# Substitutions in a nanobody against a plasmid maintenance system killer protein

The target is the plasmid maintenance system killer protein from unclassified Candidatus Hydrogenedentes: MHVEFANKTLREFYEDWKKVRRKWGNVVARKYVERINIIKSVRDFEELQLLPGLGVHKLIGDRKGSWAMKLTGQHRLIFSIQQEQFEIVLVEEVSKHYDG

The starting nanobody, numbered sequentially along its chain, is: QVQLQESGGGLVQPGGSLRLSCIASGRTSSIFAVGWFRQVPGKERTFVSGISLSGGTTYYVNSVKGRFTISRDRAKNTVYLQMNSLKPEDTAVYYCAAMLPGKDWDYWGQGTQVTVSS

A model of the two together, with the target as the first chain:
């Protein structure tokens, strides 16, 4: 799938994950790149949802219309699907999971 | 609210074939996808194949591409895994699982044993 970023910072973190690891730590920074690469590798959003271990799920409340996937036990990648001529994943946020 | 029952496992020689069935019951109209997983004793379950019931999208892990085919019979609420050219490394307990829209693989069957003699 085609991937866009909500802001330049999110794109920059993908392109140079070692630069961002002070902010997110090594594991989260690596998983961020890995998950975006997986999104790029699948044909469509239905295929992404079939992949196990990613924890792809729909968000409710304030983030209605957005989706999350697991980066770690405590961090999630927040994204949305935009439909033009093809599906575009918009990377919106790396969010901390509050379940303790 | 969704119950799954596997069948069709057994003993087969290398190069042989088996067809697994996953029959869904309960609130089956809410199912987004059905998938097959397998587990070797002492190891974690691993994904094998999945099918979306809305769009019919299929996915296969590389080790089974070209040998396994996932399909559905909507009228029977049944998903099949046709397993051809079976190898000893395919020996495992096979589980079917179901996913609701926007959720994960949350519903599971009890498993069926597949044994490919070496």
């Amino acid at each position: 799938m085609h991937v866009e970023f909500a802001n330049k910072t999110l794109r920059e973190f993908y392109e140079d994950w070692k630069k961002v690891r002070r902010k997110w730590g090594n594991v989260v920074a690596r998983k961020y790149v890995e998950r975006i690469n997986i999104i790029k590798s699948v044909r469509d959003f239905e295929e992404l949802q079939l992949l196990p271990g990613l924890g792809v799920h729909k968000l409710i409340g304030d983030r209605k219309g957005s989706w999350a996937m697991k980066l770690t036990g405590q961090h999630r990648l927040i994204f949305s699907i935009q439909q033009e001529q093809f599906e575009i994943v918009l990377v919106e946020e790396v969010s901390k999971h509050y379940d303790g | 609210q969704v119950q799954l029952q596997e069948s069709g496992g057994g003993l087969v020689q290398p190069g042989g074939s088996l067809r697994l069935s996953c029959i869904a019951s309960g609130r089956t109209s809410s199912i987004f996808a059905v998938g097959w997983f397998r587990q070797v004793p002492g190891k974690e379950r691993t994904f094998v194949s999945g099918i979306s019931l809305s769009g019919g999208t299929t996915y296969y892990v590389n080790s089974v591409k070209g040998r396994f085919t996932i399909s559905r019979d909507r009228a029977k609420n049944t998903v099949y895994l046709q397993m051809n050219s079976l190898k000893p490394e395919d020996t495992a307990v096979y589980y079917c699982a179901a996913m609701l829209p926007g959720k994960d693989w949350d519903y599971w069957g009890q498993g069926t044993q597949v044994t490919v003699s070496s």

Every structure and every change in binding here is a prediction, not a measurement.

Trial 1. M99K replaces a CDR3 methionine that only grazes the target's Gln49. In the prediction, the variant looks like neither a better nor a worse binder than the starting nanobody, which remains the working design. Lys99 hydrogen-bonds to the backbone of Gln49, but the cost of desolvating its charge may cancel that gain.

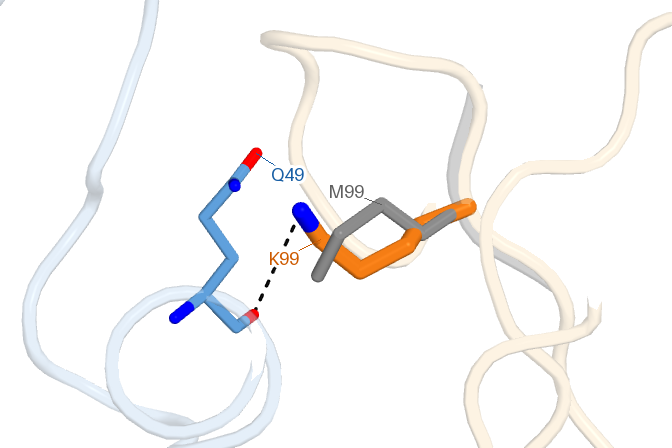
M99K beside target Gln49, with the old side chain in gray, the new one in orange and the target in blue. These views use one predicted model apiece and draw its polar contacts as dashes; a bond that most other predictions lack is treated as absent in the text.

Trial 2. G102W changes a CDR3 glycine whose backbone hydrogen-bonds to that of the target's Lys58. The variant is predicted to bind far less strongly than the working design, so Gly102 stays. It cannot be placed reliably on the target; perhaps such a close approach of two backbones leaves no room for an indole.

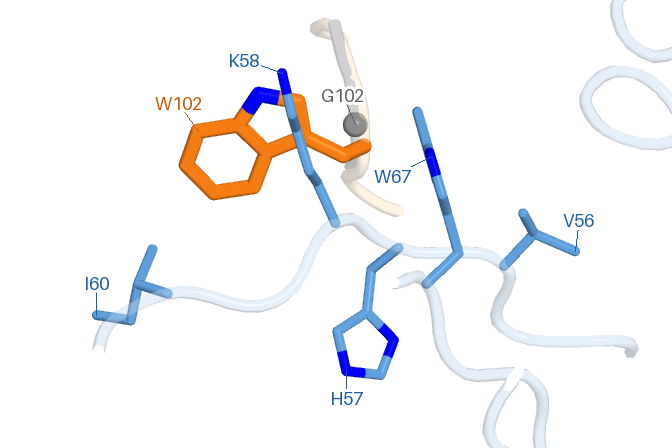
G102W laid onto the earlier design's pose, with target Val56, His57, Lys58, Ile60 and Trp67.

Trial 3. Y59F removes the hydroxyl from a CDR2 tyrosine that rests against the target's Glu47 and Leu51. With this substitution, binding is likely to be much poorer, and it is set aside. No dependable pose emerges, but since the ring is preserved, the result suggests that a polar group matters beside Glu47.

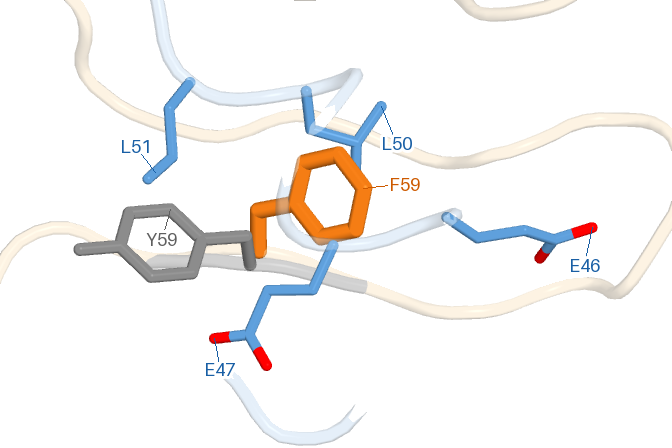
Y59F superimposed on the earlier design's pose, with target Glu46, Glu47, Leu50 and Leu51.

Trial 4. Y59S keeps a hydroxyl but removes the ring that lies on target Glu47 and Leu51. The modelled variant looks like a worse binder than the working design and is dropped. Its placement is uncertain too. Read alongside the larger loss with phenylalanine, it suggests that the position needs both polarity and a ring's reach.

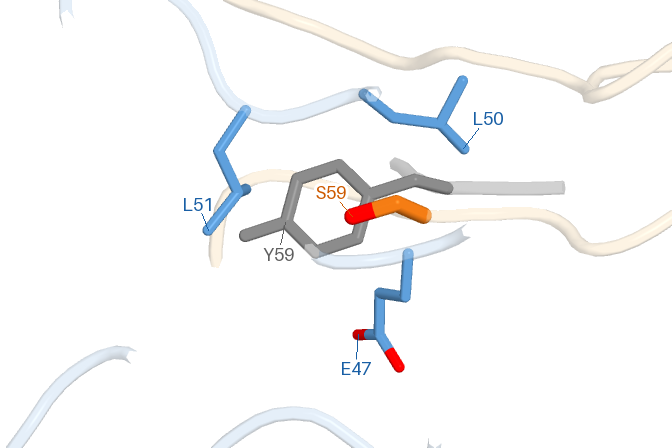
Y59S with target Glu47, Leu50 and Leu51.

Trial 5. T57H alters a CDR2 threonine that hydrogen-bonds to the target's Glu46 and fits against both Glu46 and Glu47. Computed binding is far weaker than for the working design, which keeps Thr57. There is no trustworthy pose to inspect, though an imidazole may be too large to sit where the threonine hydroxyl does.

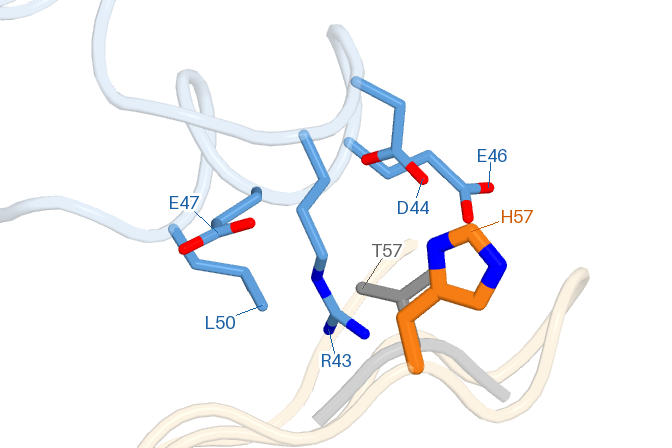
T57H with target Arg43, Asp44, Glu46, Glu47 and Leu50.

Trial 6. T58I changes the next CDR2 residue, which only brushes the target's Arg43 and Leu50. If it is made, binding is expected to be better, and the variant becomes the working design. Ile58 hydrogen-bonds to Arg43 through its backbone. Any effect of the side chain is therefore probably indirect, perhaps through the set of the strand.

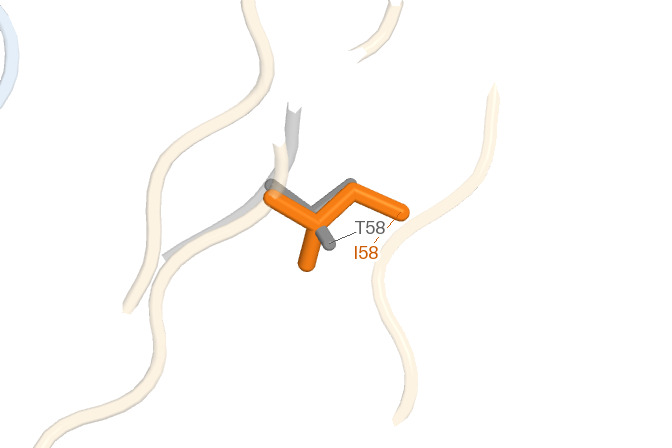
T58I, with no target residue near enough to be drawn.

Trial 7. G55K+Y59H changes two CDR2 residues: Gly55, whose backbone hydrogen-bonds to target Glu46, and Tyr59, which lies on target Glu47 and Leu51. The variant looks like a better binder in the prediction, and both substitutions are carried forward. Lys55 forms a salt bridge with target Asp44 and leans on Glu46, while His59 preserves the ring packing and adds a hydrogen bond to Glu47. Both plausibly suit this acidic patch, and their contributions cannot be separated.

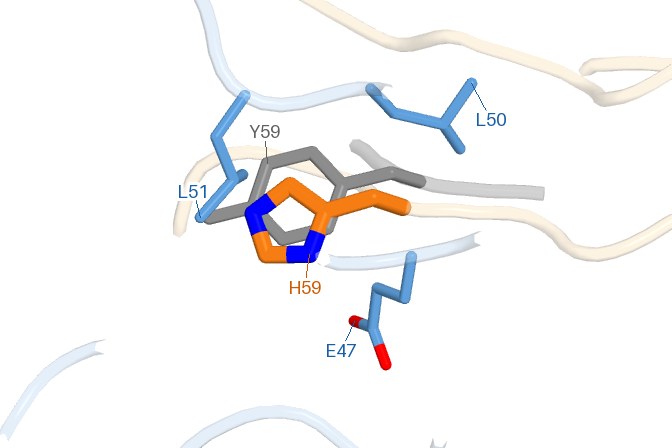
Y59H with target Glu47, Leu50 and Leu51.

Trial 8. S52W+H59V replaces CDR2's Ser52, a hydrogen-bond partner of target Glu46, together with His59, which bonds to target Glu47 and touches Leu51. The variant is predicted to bind far less strongly than the working design and is not kept. It finds no convincing pose. Each substitution removes a polar group that engages a glutamate, so either or both could be responsible.

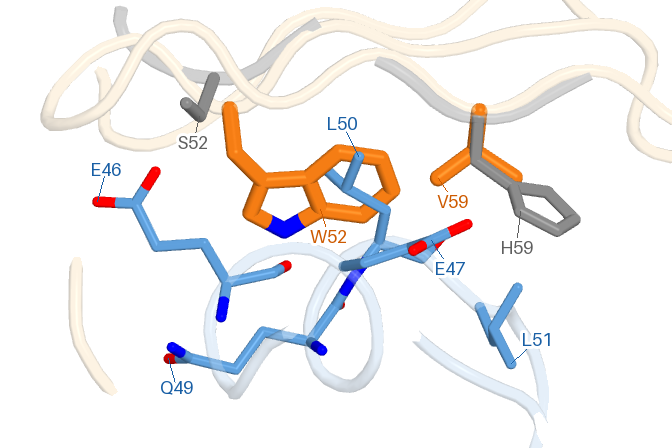
S52W+H59V laid onto the earlier design's pose, with target Glu46, Glu47, Gln49, Leu50 and Leu51.

Trial 9. S52H+H59Y changes the same partners of target Glu46 and Glu47, this time restoring the original tyrosine. With this pair, binding is likely to be much poorer, and the working design stands. The pose is again unresolved. Because the starting nanobody accommodates Tyr59, suspicion falls on the extra bulk at position 52, although no trial isolates it.

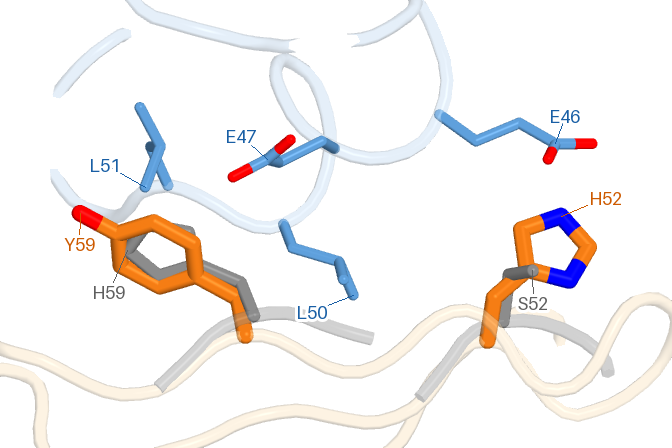
S52H+H59Y with target Glu46, Glu47, Leu50 and Leu51.

Trial 10. M99R returns to the CDR3 methionine, which in the working design now lies against target Gln49. The modelled variant looks like a far worse binder, so Met99 stays. Arg99 keeps that packing and hydrogen-bonds to the backbones of target Gln49 and Val56, so the contacts do not explain the loss. Lysine was neutral in an earlier background, and the larger guanidinium may be harder to bury here.

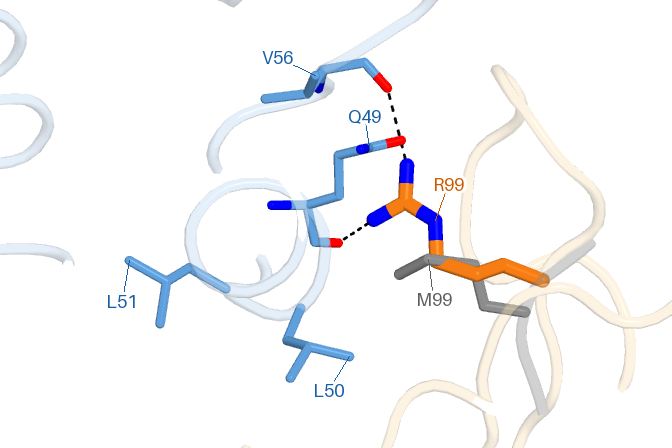
M99R with target Gln49, Leu50, Leu51 and Val56.

Trial 11. T57W replaces the CDR2 threonine that now hydrogen-bonds to target Asp44 and Glu46 while nestling against Glu46 and Glu47. Predicted binding falls far below that of the working design, and the substitution is discarded. Trp57 spreads across target Arg43, Asp44, Glu46 and Glu47 and keeps the bond to Asp44, and the binder's Ser52 and Lys55 gain contacts. However, binder positions 54 and 57 lose their hydrogen bonds to Glu46, His59 loses its bond to Glu47, and framework Phe37 leaves target Pro52. As may happen with histidine, a large ring seems to disrupt the polar network.

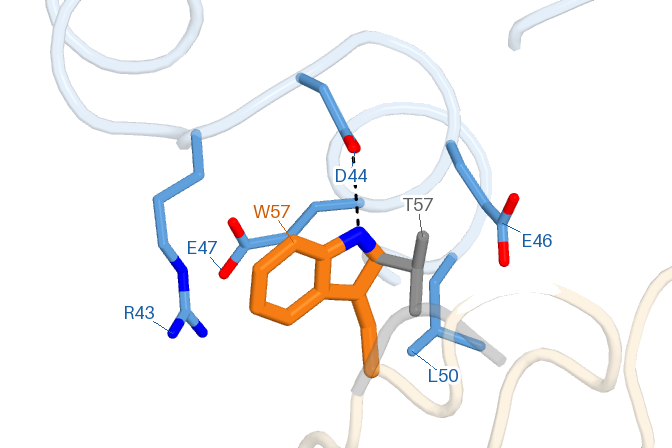
T57W with target Arg43, Asp44, Glu46, Glu47 and Leu50.

Trial 12. W105Y changes a CDR3 tryptophan that covers target Leu50 and Pro52 and hydrogen-bonds to the Leu50 backbone. If it is made, binding is expected to improve, and it joins the working design. Tyr105 makes the same contacts. Elsewhere, binder Asp104 gains a hydrogen bond to the backbone of target Gly53 and binder Ser52 settles against Glu46, although Lys55 loses its salt bridge to target Asp44. The smaller ring may let CDR3 seat more closely.

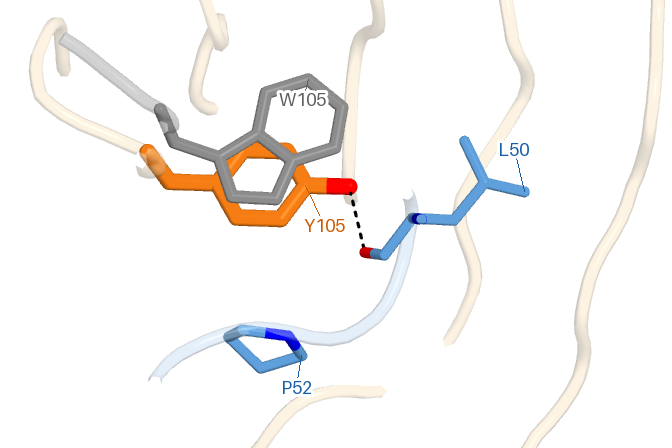
W105Y with target Leu50 and Pro52.

Trial 13. F32M replaces the CDR1 phenylalanine that lies against target Glu46 and Gln49. In the prediction, the variant looks like a worse binder than the working design, and it is left behind. Met32 only skims Gln49, and a new contact between framework Phe47 and target Leu51 apparently does not compensate. A flexible chain probably covers this surface less well than a flat ring.

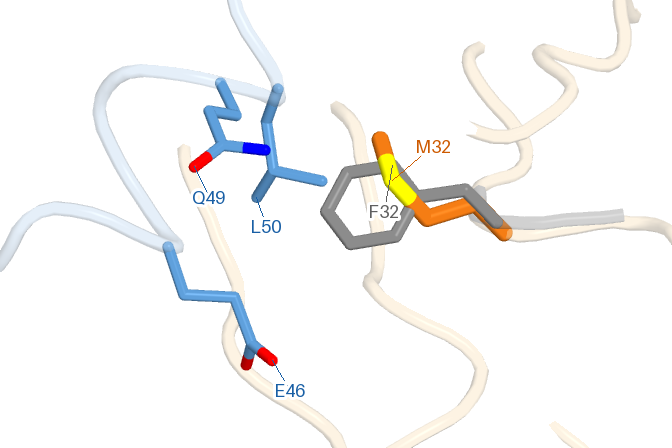
F32M with target Glu46, Gln49 and Leu50.

Trial 14. I58T reverts the CDR2 isoleucine whose backbone bonds to target Arg43. The variant is computed to bind about as strongly as the working design, which retains Ile58. Thr58 now makes the same backbone bond. Isoleucine's earlier advantage thus seems to depend on context, perhaps because the later substitutions hold the strand in place without it.

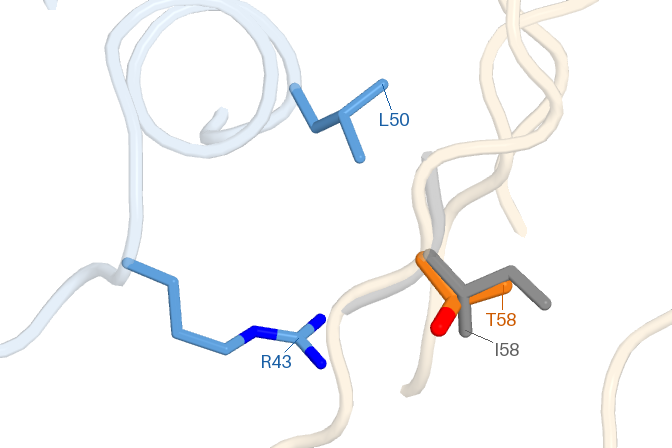
I58T with target Arg43 and Leu50.

Trial 15. G50L+I51V changes two CDR2 residues that each make only glancing contact with the target's Leu50. With both made, binding is likely to be much poorer, and neither is kept. The variant has no reliable pose. Crowding by a leucine where there was no side chain seems a likelier cause than trimming an isoleucine, but the pair leaves that open.

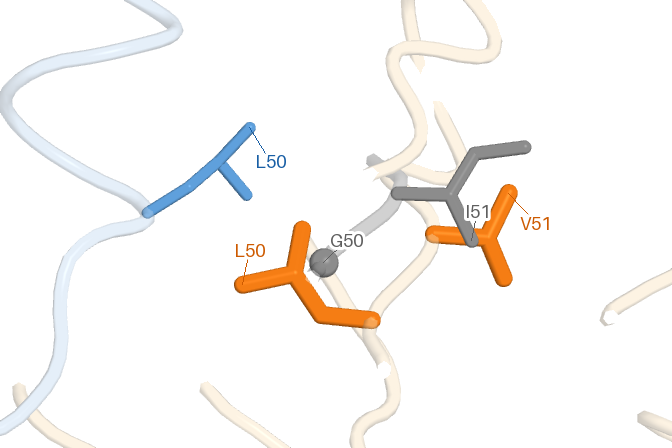
G50L+I51V with the target's Leu50.

Trial 16. F32H puts a smaller, polar ring in place of the CDR1 phenyl that rests on target Glu46 and Gln49. The modelled variant looks like a worse binder, so Phe32 stays. His32 barely reaches Glu46, while framework Phe47 again picks up target Leu51. Together with the methionine result, this suggests that the position needs a ring that is both broad and nonpolar.

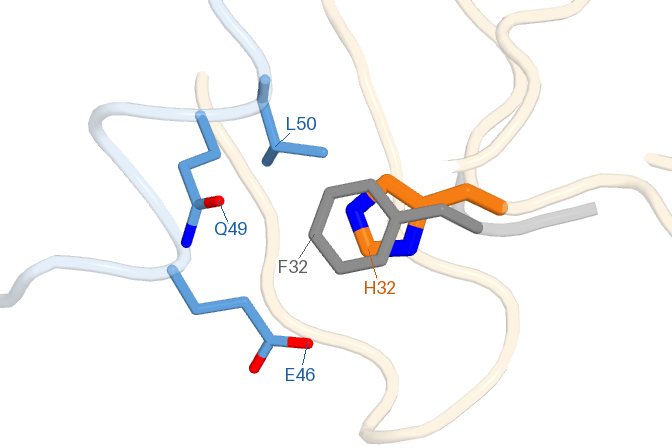
F32H with target Glu46, Gln49 and Leu50.

The best design overall carries G55K+T58I+Y59H+W105Y. It is predicted to bind far better than the starting nanobody, with moderate confidence in the modelled interface.

Its sequence is: QVQLQESGGGLVQPGGSLRLSCIASGRTSSIFAVGWFRQVPGKERTFVSGISLSKGTIHYVNSVKGRFTISRDRAKNTVYLQMNSLKPEDTAVYYCAAMLPGKDYDYWGQGTQVTVSS

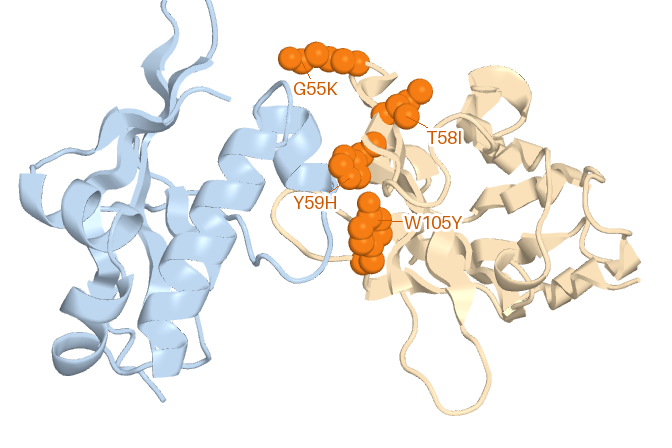
The whole final complex, with the target in pale blue, the binder in pale orange and the side chains that differ from the start as orange spheres.

The predictions favor a binder that meets the target's Glu46 and Glu47 with compact hydrogen-bonding groups from CDR2. Ser52, Ser54 and Thr57 surround Glu46 with hydroxyls, and Lys55 lies alongside. Position 59 does best with a polar ring, here histidine, that can engage Glu47 while resting on target Leu51. Position 58 reaches target Arg43 through its backbone and, in the final context, accepts isoleucine or threonine.

Around this cluster, the predictions favor aromatic packing: binder Phe32 on target Glu46 and Gln49, framework Phe37 and Phe47 on target Pro52, and tyrosine rather than tryptophan at binder position 105 on target Leu50 and Pro52, with neighboring Asp104 bonding to the backbone of target Gly53. They disfavor large rings at binder position 57, tryptophan at 102, arginine at 99, phenylalanine or serine at 59, and methionine or histidine at 32. Bulk at binder positions 50 and 52 is suspect too, though only from paired substitutions. Extra contacts from a larger side chain are no guarantee of better predicted binding, especially when they displace the hydrogen bonds to the target's glutamates.